# Recognition of a DUF4248 protein by an antibody Fv

The target is a DUF4248 domain-containing protein from Porphyromonas, possibly a single domain of it. Its site combines helices and loops, with tyrosines set among charged side chains.

Target: MTQNQNTIQRQKAKYAVMTVKEVAVCYYPTYSPRYASQKFRRDIEEYPELKKALEAHGWQMNKRSFFPAHLDLLKQYLGAWDV

Starting Fv: VH: DVQLQESGPSLVKPSQTLSLTCSVTGDSITRDAWSWIRKFPGNRLEYMGYVDDEGRTNYNPSLKSRISITRDTSKNQYYLDLNSVTTEDTATYYCANGAFDYWGQGTLVTVSA VL: DIVLTQSPATLSVTPGNSVSLSCRASQSRPGILHWYQQKSHESPRLLIKYASRRNSGIPSRFSGSGSGTDFTLSINSVETEDFGMYFCQQEYKDGITFGGGTKLEIK

The predicted pose of the binder on its target:
């Protein structure tokens, strides 16, 4: 992935639906995507305030994607991945 | 239940390679990431590195030129090699899983001439 | 890299009294901080996950708080089995870091 592709991917993430795996790789880029997803789902499952906030905006642990409102919540509770 | 056990020498001479084995029972090492951590005299912990579920590694930058973490999935073991040791590498070495909820008992390695 | 600074380095307490241990991060990671206990001759034990969530089996006298860069582990009514080392830890894309530790000892 080139630096231009990274910039386009960040802009896409701001305005579009992202998968759980796509966000997980942003938070944990040095792990395999499978393990990054596992770690990231554990972050949500075991951080009660984040989990409750996502659920209040229509997200549940069995969902595979986030809407932009969810992405804003993730940045608030876990820190922004694009900084 | 997952259990981890460190093994290897307790005494290593300066300039040699420190080699340790972590034996894992109770689950396949292909299902998690696996780490090495060490505790120095004076009780400071240092994260050394991991090998993940697919064999990818990531190392503490302070050790990157000297460290290698490998695994053997058929033996359900993973390994630490630390090259060119000095007395400053004297520590208790622990293996642990990726979430750090399972730890080995630790093994003291002394680096002495 | 994130640096986790724990204070004080040593904390002397009479059993029955309460204490607070500090961990400060060099960068803000709003809720991603974990606490471990290590007693003499034992491996570290996970106490608190995600700043405030007690791990399974951890007594309620242990609690965690904080966000941003400032985190606190509180032990209400310290018991003799609580003496030992306490470490904070974070993981993020920049890697895995432990704090320098606080030694809790009998006064």

Numbering is sequential along each chain. Antibody residues carry VH or VL, and unprefixed residues belong to the target. VH faces the stretch from T30 to Y35, while VL reaches Y27 to Y31, K39 to P48 and L78 to W81. All structures are modeled, and every verdict on binding is a prediction drawn from them rather than a measurement. Each mutant is compared with the working design, the best so far.

## 1. VH A33L + VL G31F

VH A33 rests against Y35, and VL G31 grazes Y47 and Y77. With both enlarged, predicted binding is weaker. VH L33 reaches Y31 as well as Y35, and VL F31 meets L78, but VH D32 loses its hydrogen bond to Y35 and VL I32 leaves L78. The added bulk seems to displace its neighbors.

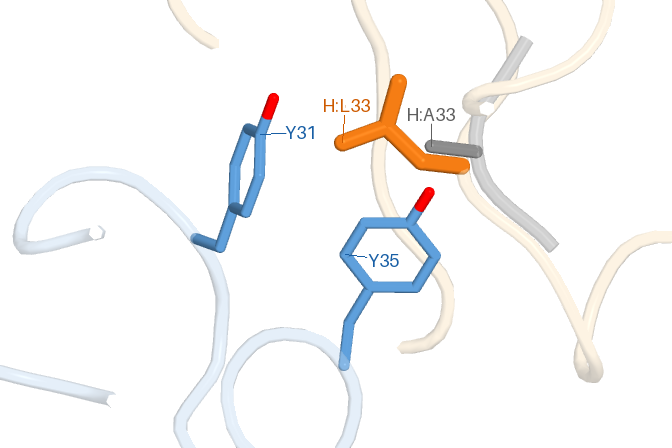
VH A33L beside Y31 and Y35, with the old side chain gray, the new one orange and target residues blue. Each close-up shows one of several predicted models, with close polar atoms joined by dashes; only those that persist from model to model count as bonds in the text.

## 2. VH R56E + VL P30I

VH R56 lies against S32, while VL P30 skims Y47 and Q76 to G79. The predicted effect is strongly negative, and the mutant has no reliable binding mode. Reversing a charge in an already acidic CDR-H2 or losing proline's restraint on CDR-L1 could be responsible.

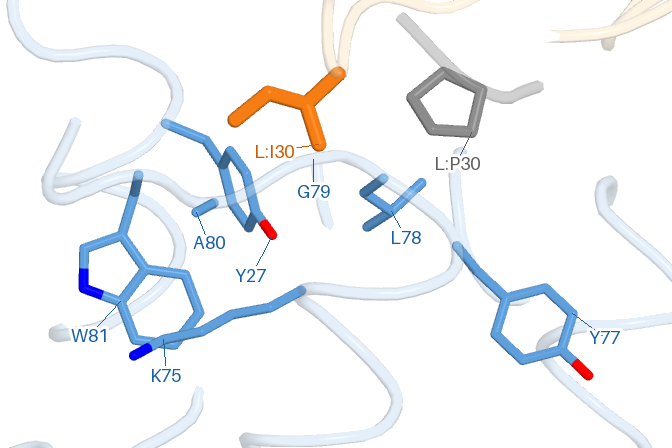
VL P30I in an overlay with Y27 and Y77 to W81.

## 3. VH D52E + VL E91D

VH D52 hydrogen-bonds to the S32 backbone. VL E91 contacts Y28, bonds to Y31 and forms a salt bridge with K39. Predicted affinity decreases. The Fv shifts, with VH E52 bonding to S32 and meeting Y35, while VL D91 bonds to T30 and misses K39. VH Y50 and VH D53 lose hydrogen bonds, suggesting that side-chain length matters even when charge is conserved.

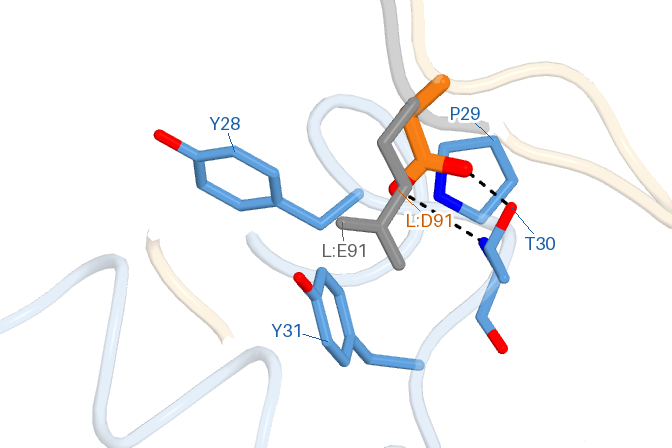
VL E91D in an overlay with Y28, P29, T30 and Y31.

## 4. VL Y50I + VL Y92R

VL Y50 hydrogen-bonds to D43 and nestles against E46 and Y47. VL Y92 touches Y27 and bonds to the A80 backbone. The result is a large predicted loss, with no dependable placement of the Fv. Neither replacement reproduces tyrosine's flat ring and hydroxyl, so either could contribute.

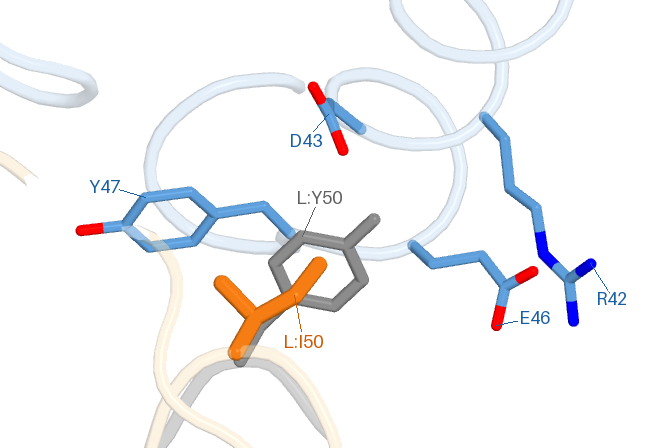
VL Y50I in an overlay with R42, D43, E46 and Y47.

## 5. VH T30L + VL Y50F

VH T30 only brushes R34, whereas VL Y50 bonds to D43. This pair is expected to hurt badly, and no convincing complex emerges. Phenylalanine keeps the ring but cannot donate the hydrogen bond, which points to the hydroxyl, although the VH swap may share the blame.

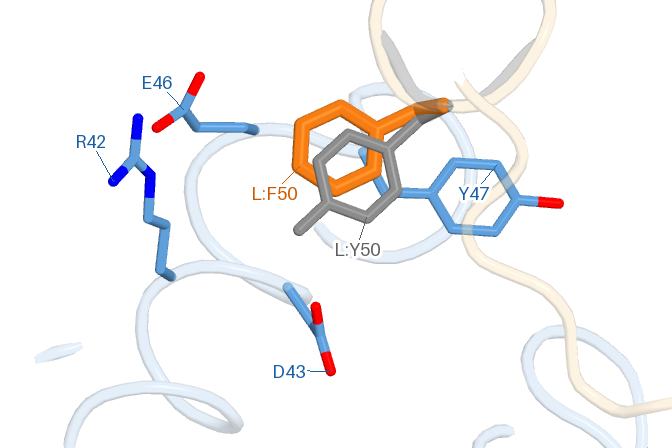
VL Y50F in an overlay with R42, D43, E46 and Y47.

## 6. VH A99D + VL I96F

VH A99 in CDR-H3 has slight contact with Y35 and R42, as VL I96 does with Y31. Predicted affinity increases, and this mutant becomes the working design. VH D99 forms salt bridges with K39 and R42, while VL F96 remains marginal and VL E91 no longer presses on Y31. A carboxylate facing this basic patch is the likelier cause, though it is not tested alone.

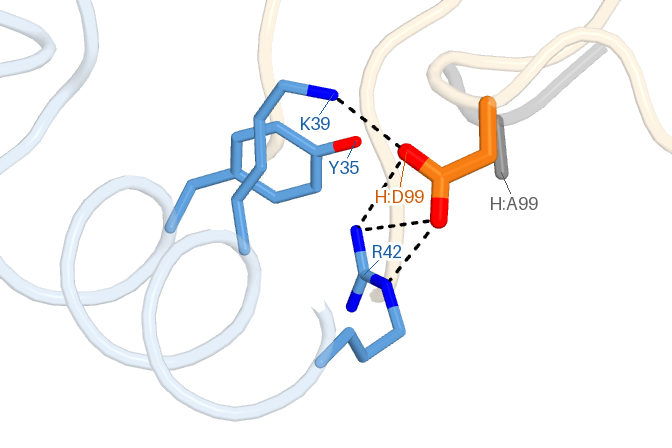
VH A99D beside Y35, K39 and R42.

## 7. VH D53Y + VL Y50M

VH D53 bonds to S32 and pairs with R34, and VL Y50 bonds to D43. Predicted binding is far weaker, and the model cannot place the Fv with confidence. Tyrosine has no charge to offer R34 and methionine no hydroxyl for D43, so both chains probably lose a polar anchor.

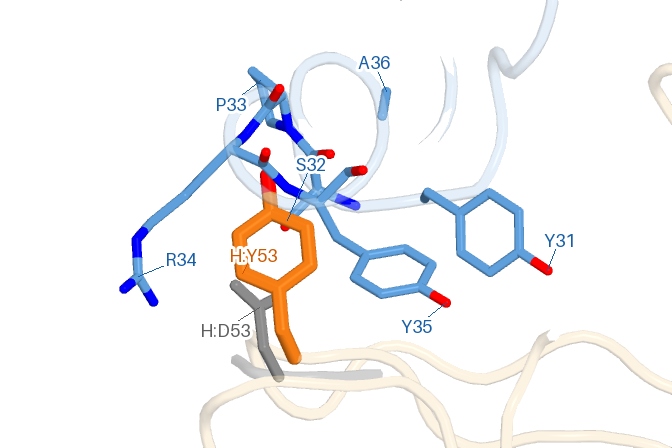
VH D53Y in an overlay with S32, R34 and Y35.

## 8. VL R29T + VL Y92D

VL R29 grazes L78 and G79, and VL Y92 bonds to the A80 backbone. Predicted affinity decreases sharply. The Fv moves, leaving VL T29 loosely near V83 and VL D92 near P29 and T30. Across the interface, CDR-H2 loses hydrogen bonds to T30 and S32. Aspartate may be too short to replace the tyrosine's hold.

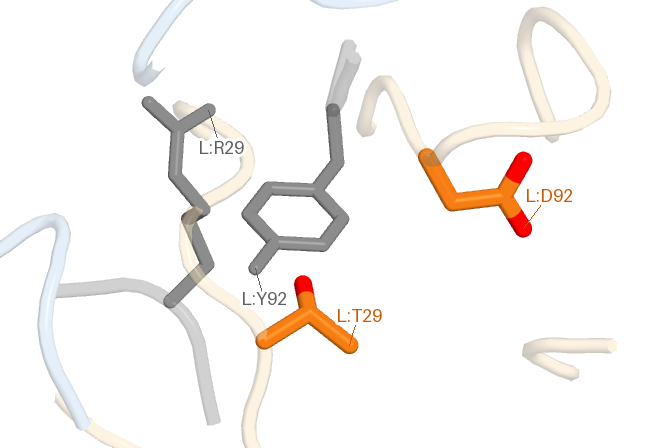
VL Y92D and VL R29T in an overlay, with no target residue close enough to draw.

## 9. VH D53Y + VH D99N

VH D53 engages S32 and R34, while VH D99 pairs with K39 and R42. The predicted loss is large, and no trustworthy pose is found. Asparagine keeps aspartate's size, but neither new residue is charged, so the basic face of this helix is plausibly left short of partners.

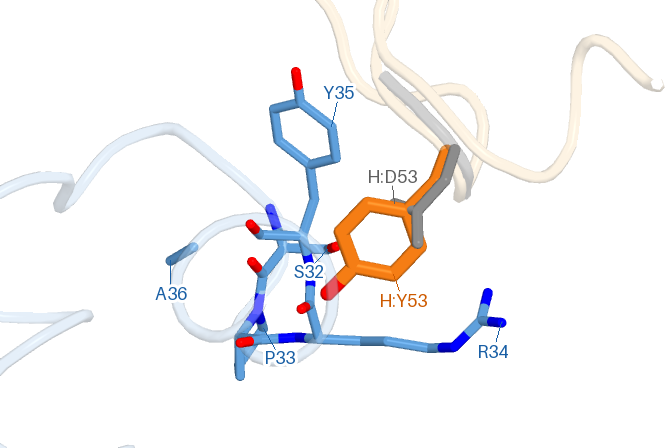
VH D53Y in an overlay with S32 to A36.

## 10. VH T30P + VL Y92R

VH T30 sits at the margin near R34, and VL Y92 bonds to the A80 backbone. The predicted effect is heavily negative. In a shifted complex, VH P30 has no lasting contact and VL R92 merely skims P29 and T30. VH R31 approaches the like-charged R34, and VH D53 releases S32. As in mutant 8, losing the tyrosine may let the Fv slip.

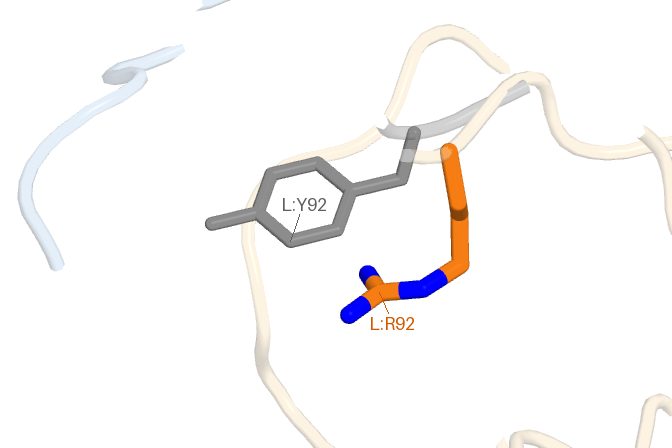
VL Y92R in an overlay, with no target residue close enough to draw.

## 11. VH D99I + VL Y92V

VH D99 pairs with K39 and R42, and VL Y92 holds the A80 backbone. These swaps are expected to hurt severely, and the binding mode becomes uncertain. Branched hydrocarbon side chains can make neither salt bridges nor hydrogen bonds, which probably explains the loss.

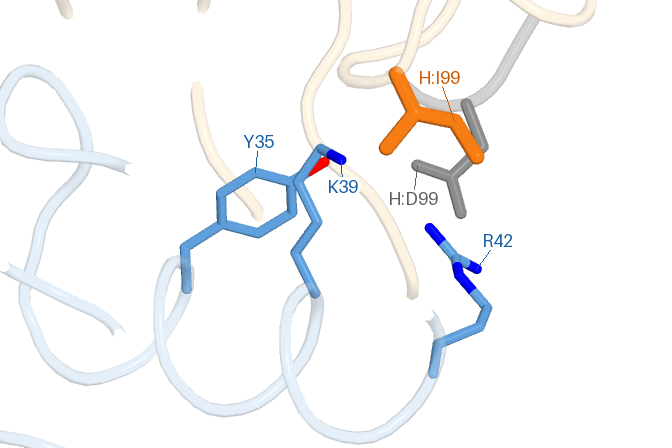
VH D99I beside Y35, K39 and R42.

## 12. VH R56P + VH N58K

VH R56 lies against S32 and VH N58 against T30. Predicted binding is much weaker. VH K58 still touches T30, but VH P56 makes no persistent contact. The Fv shifts, breaking the bonds from VH Y50 to T30 and from VH D53 to S32. Proline may distort CDR-H2, though mutant 2 suggests that losing the arginine could itself matter.

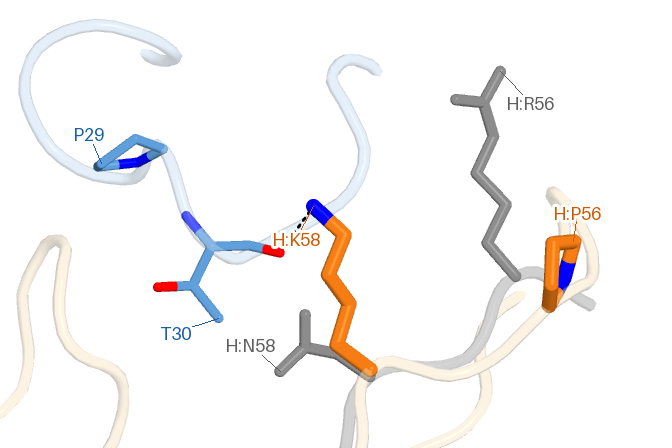
VH N58K and VH R56P in an overlay with P29 and T30.

## 13. VH D52L + VL P30N

VH D52 bonds to the S32 backbone, while VL P30 brushes Q76 to G79. A large predicted loss follows. The Fv settles differently, with VH L52 against Y35 and VL N30 faintly touching A80 and W81. VH D53 and VH E54 lose their hold on S32. Like glutamate earlier, leucine meets Y35 in a shifted complex, hinting that aspartate's short polar side chain helps position the loop.

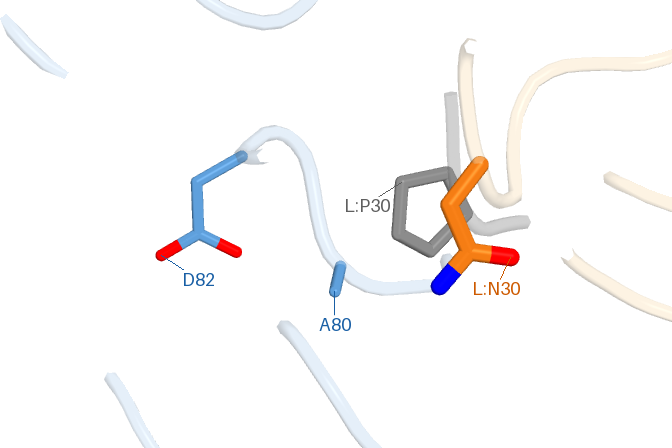
VL P30N in an overlay with A80 and D82.

## 14. VL R53V + VL E91Q

VL R53 now touches only P48. VL E91 contacts Y28, bonds to Y31 and pairs with K39. The predicted effect is positive, and both swaps join the working design. VL V53 fits against Y47 and P48, a surface that should suit a compact nonpolar group. VL Q91 keeps Y28 and Y31 but gives up the salt bridge. VH D99 draws against K39, though also near the like-charged E46. With K39 already partnered, glutamate's length may matter more than its charge.

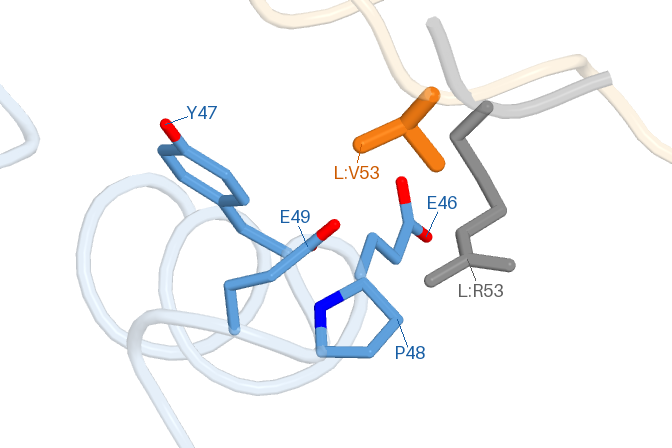
VL R53V beside E46, Y47, P48 and E49.

## 15. VH Y50H + VL I32K

VH Y50 lies on Y31 and hydrogen-bonds to T30 and the backbone of both residues. VL I32 by now has no stable contact. The result is a predicted gain, and both swaps are kept. VH H50 retains the T30 backbone bond and rests on T30 and Y31. VL K32 runs along Y27 and L78, bonds to Y28 and pairs with D43. VH A33 and VL F96 close on Y31, and VH D99 is no longer near E46. Lysine's hydrocarbon stem and charged tip probably suit this mixed surface, though histidine may also contribute.

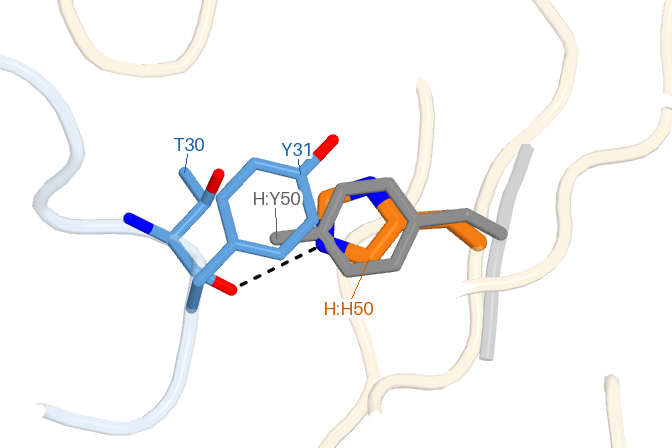
VH Y50H beside T30 and Y31.

## What the target wants

The best design carries VH Y50H + VH A99D + VL I32K + VL R53V + VL E91Q + VL I96F. Its modeled interface is confident, and its predicted binding is far stronger than that of the starting Fv.

Final Fv: VH: DVQLQESGPSLVKPSQTLSLTCSVTGDSITRDAWSWIRKFPGNRLEYMGHVDDEGRTNYNPSLKSRISITRDTSKNQYYLDLNSVTTEDTATYYCANGDFDYWGQGTLVTVSA VL: DIVLTQSPATLSVTPGNSVSLSCRASQSRPGKLHWYQQKSHESPRLLIKYASVRNSGIPSRFSGSGSGTDFTLSINSVETEDFGMYFCQQQYKDGFTFGGGTKLEIK

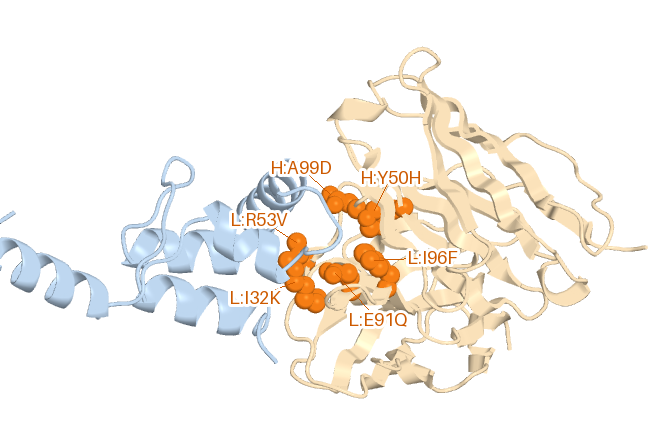
The final complex, with the target pale blue, the Fv pale orange and changed side chains as orange spheres.

The predictions favor matched charges, although paired swaps leave each position's share uncertain. Aspartate at VH 53 faces R34, and aspartate at VH 99 faces K39 and R42. On the acidic side, VL K32 and the VL Y50 hydroxyl meet D43, while VL K49 pairs with E46.

The segment from T30 to S32 suits the polar set of VH H50, VH D52, VH R56 and VH N58. Shape appears to matter around the target's tyrosines, with a small VH A33 at Y35, VL F96 at Y31, VL Q91 at Y28 and VL V53 at Y47. VL Y92 holds the backbone of the target's tail, now at V83.

The predictions argue against neutralizing VH D53 or VH D99, and against replacing VH D52, VH R56, VL P30, VL Y50 or VL Y92. They also discourage adding bulk at VH 33 and VL 31 together, where new contacts come at the expense of existing ones.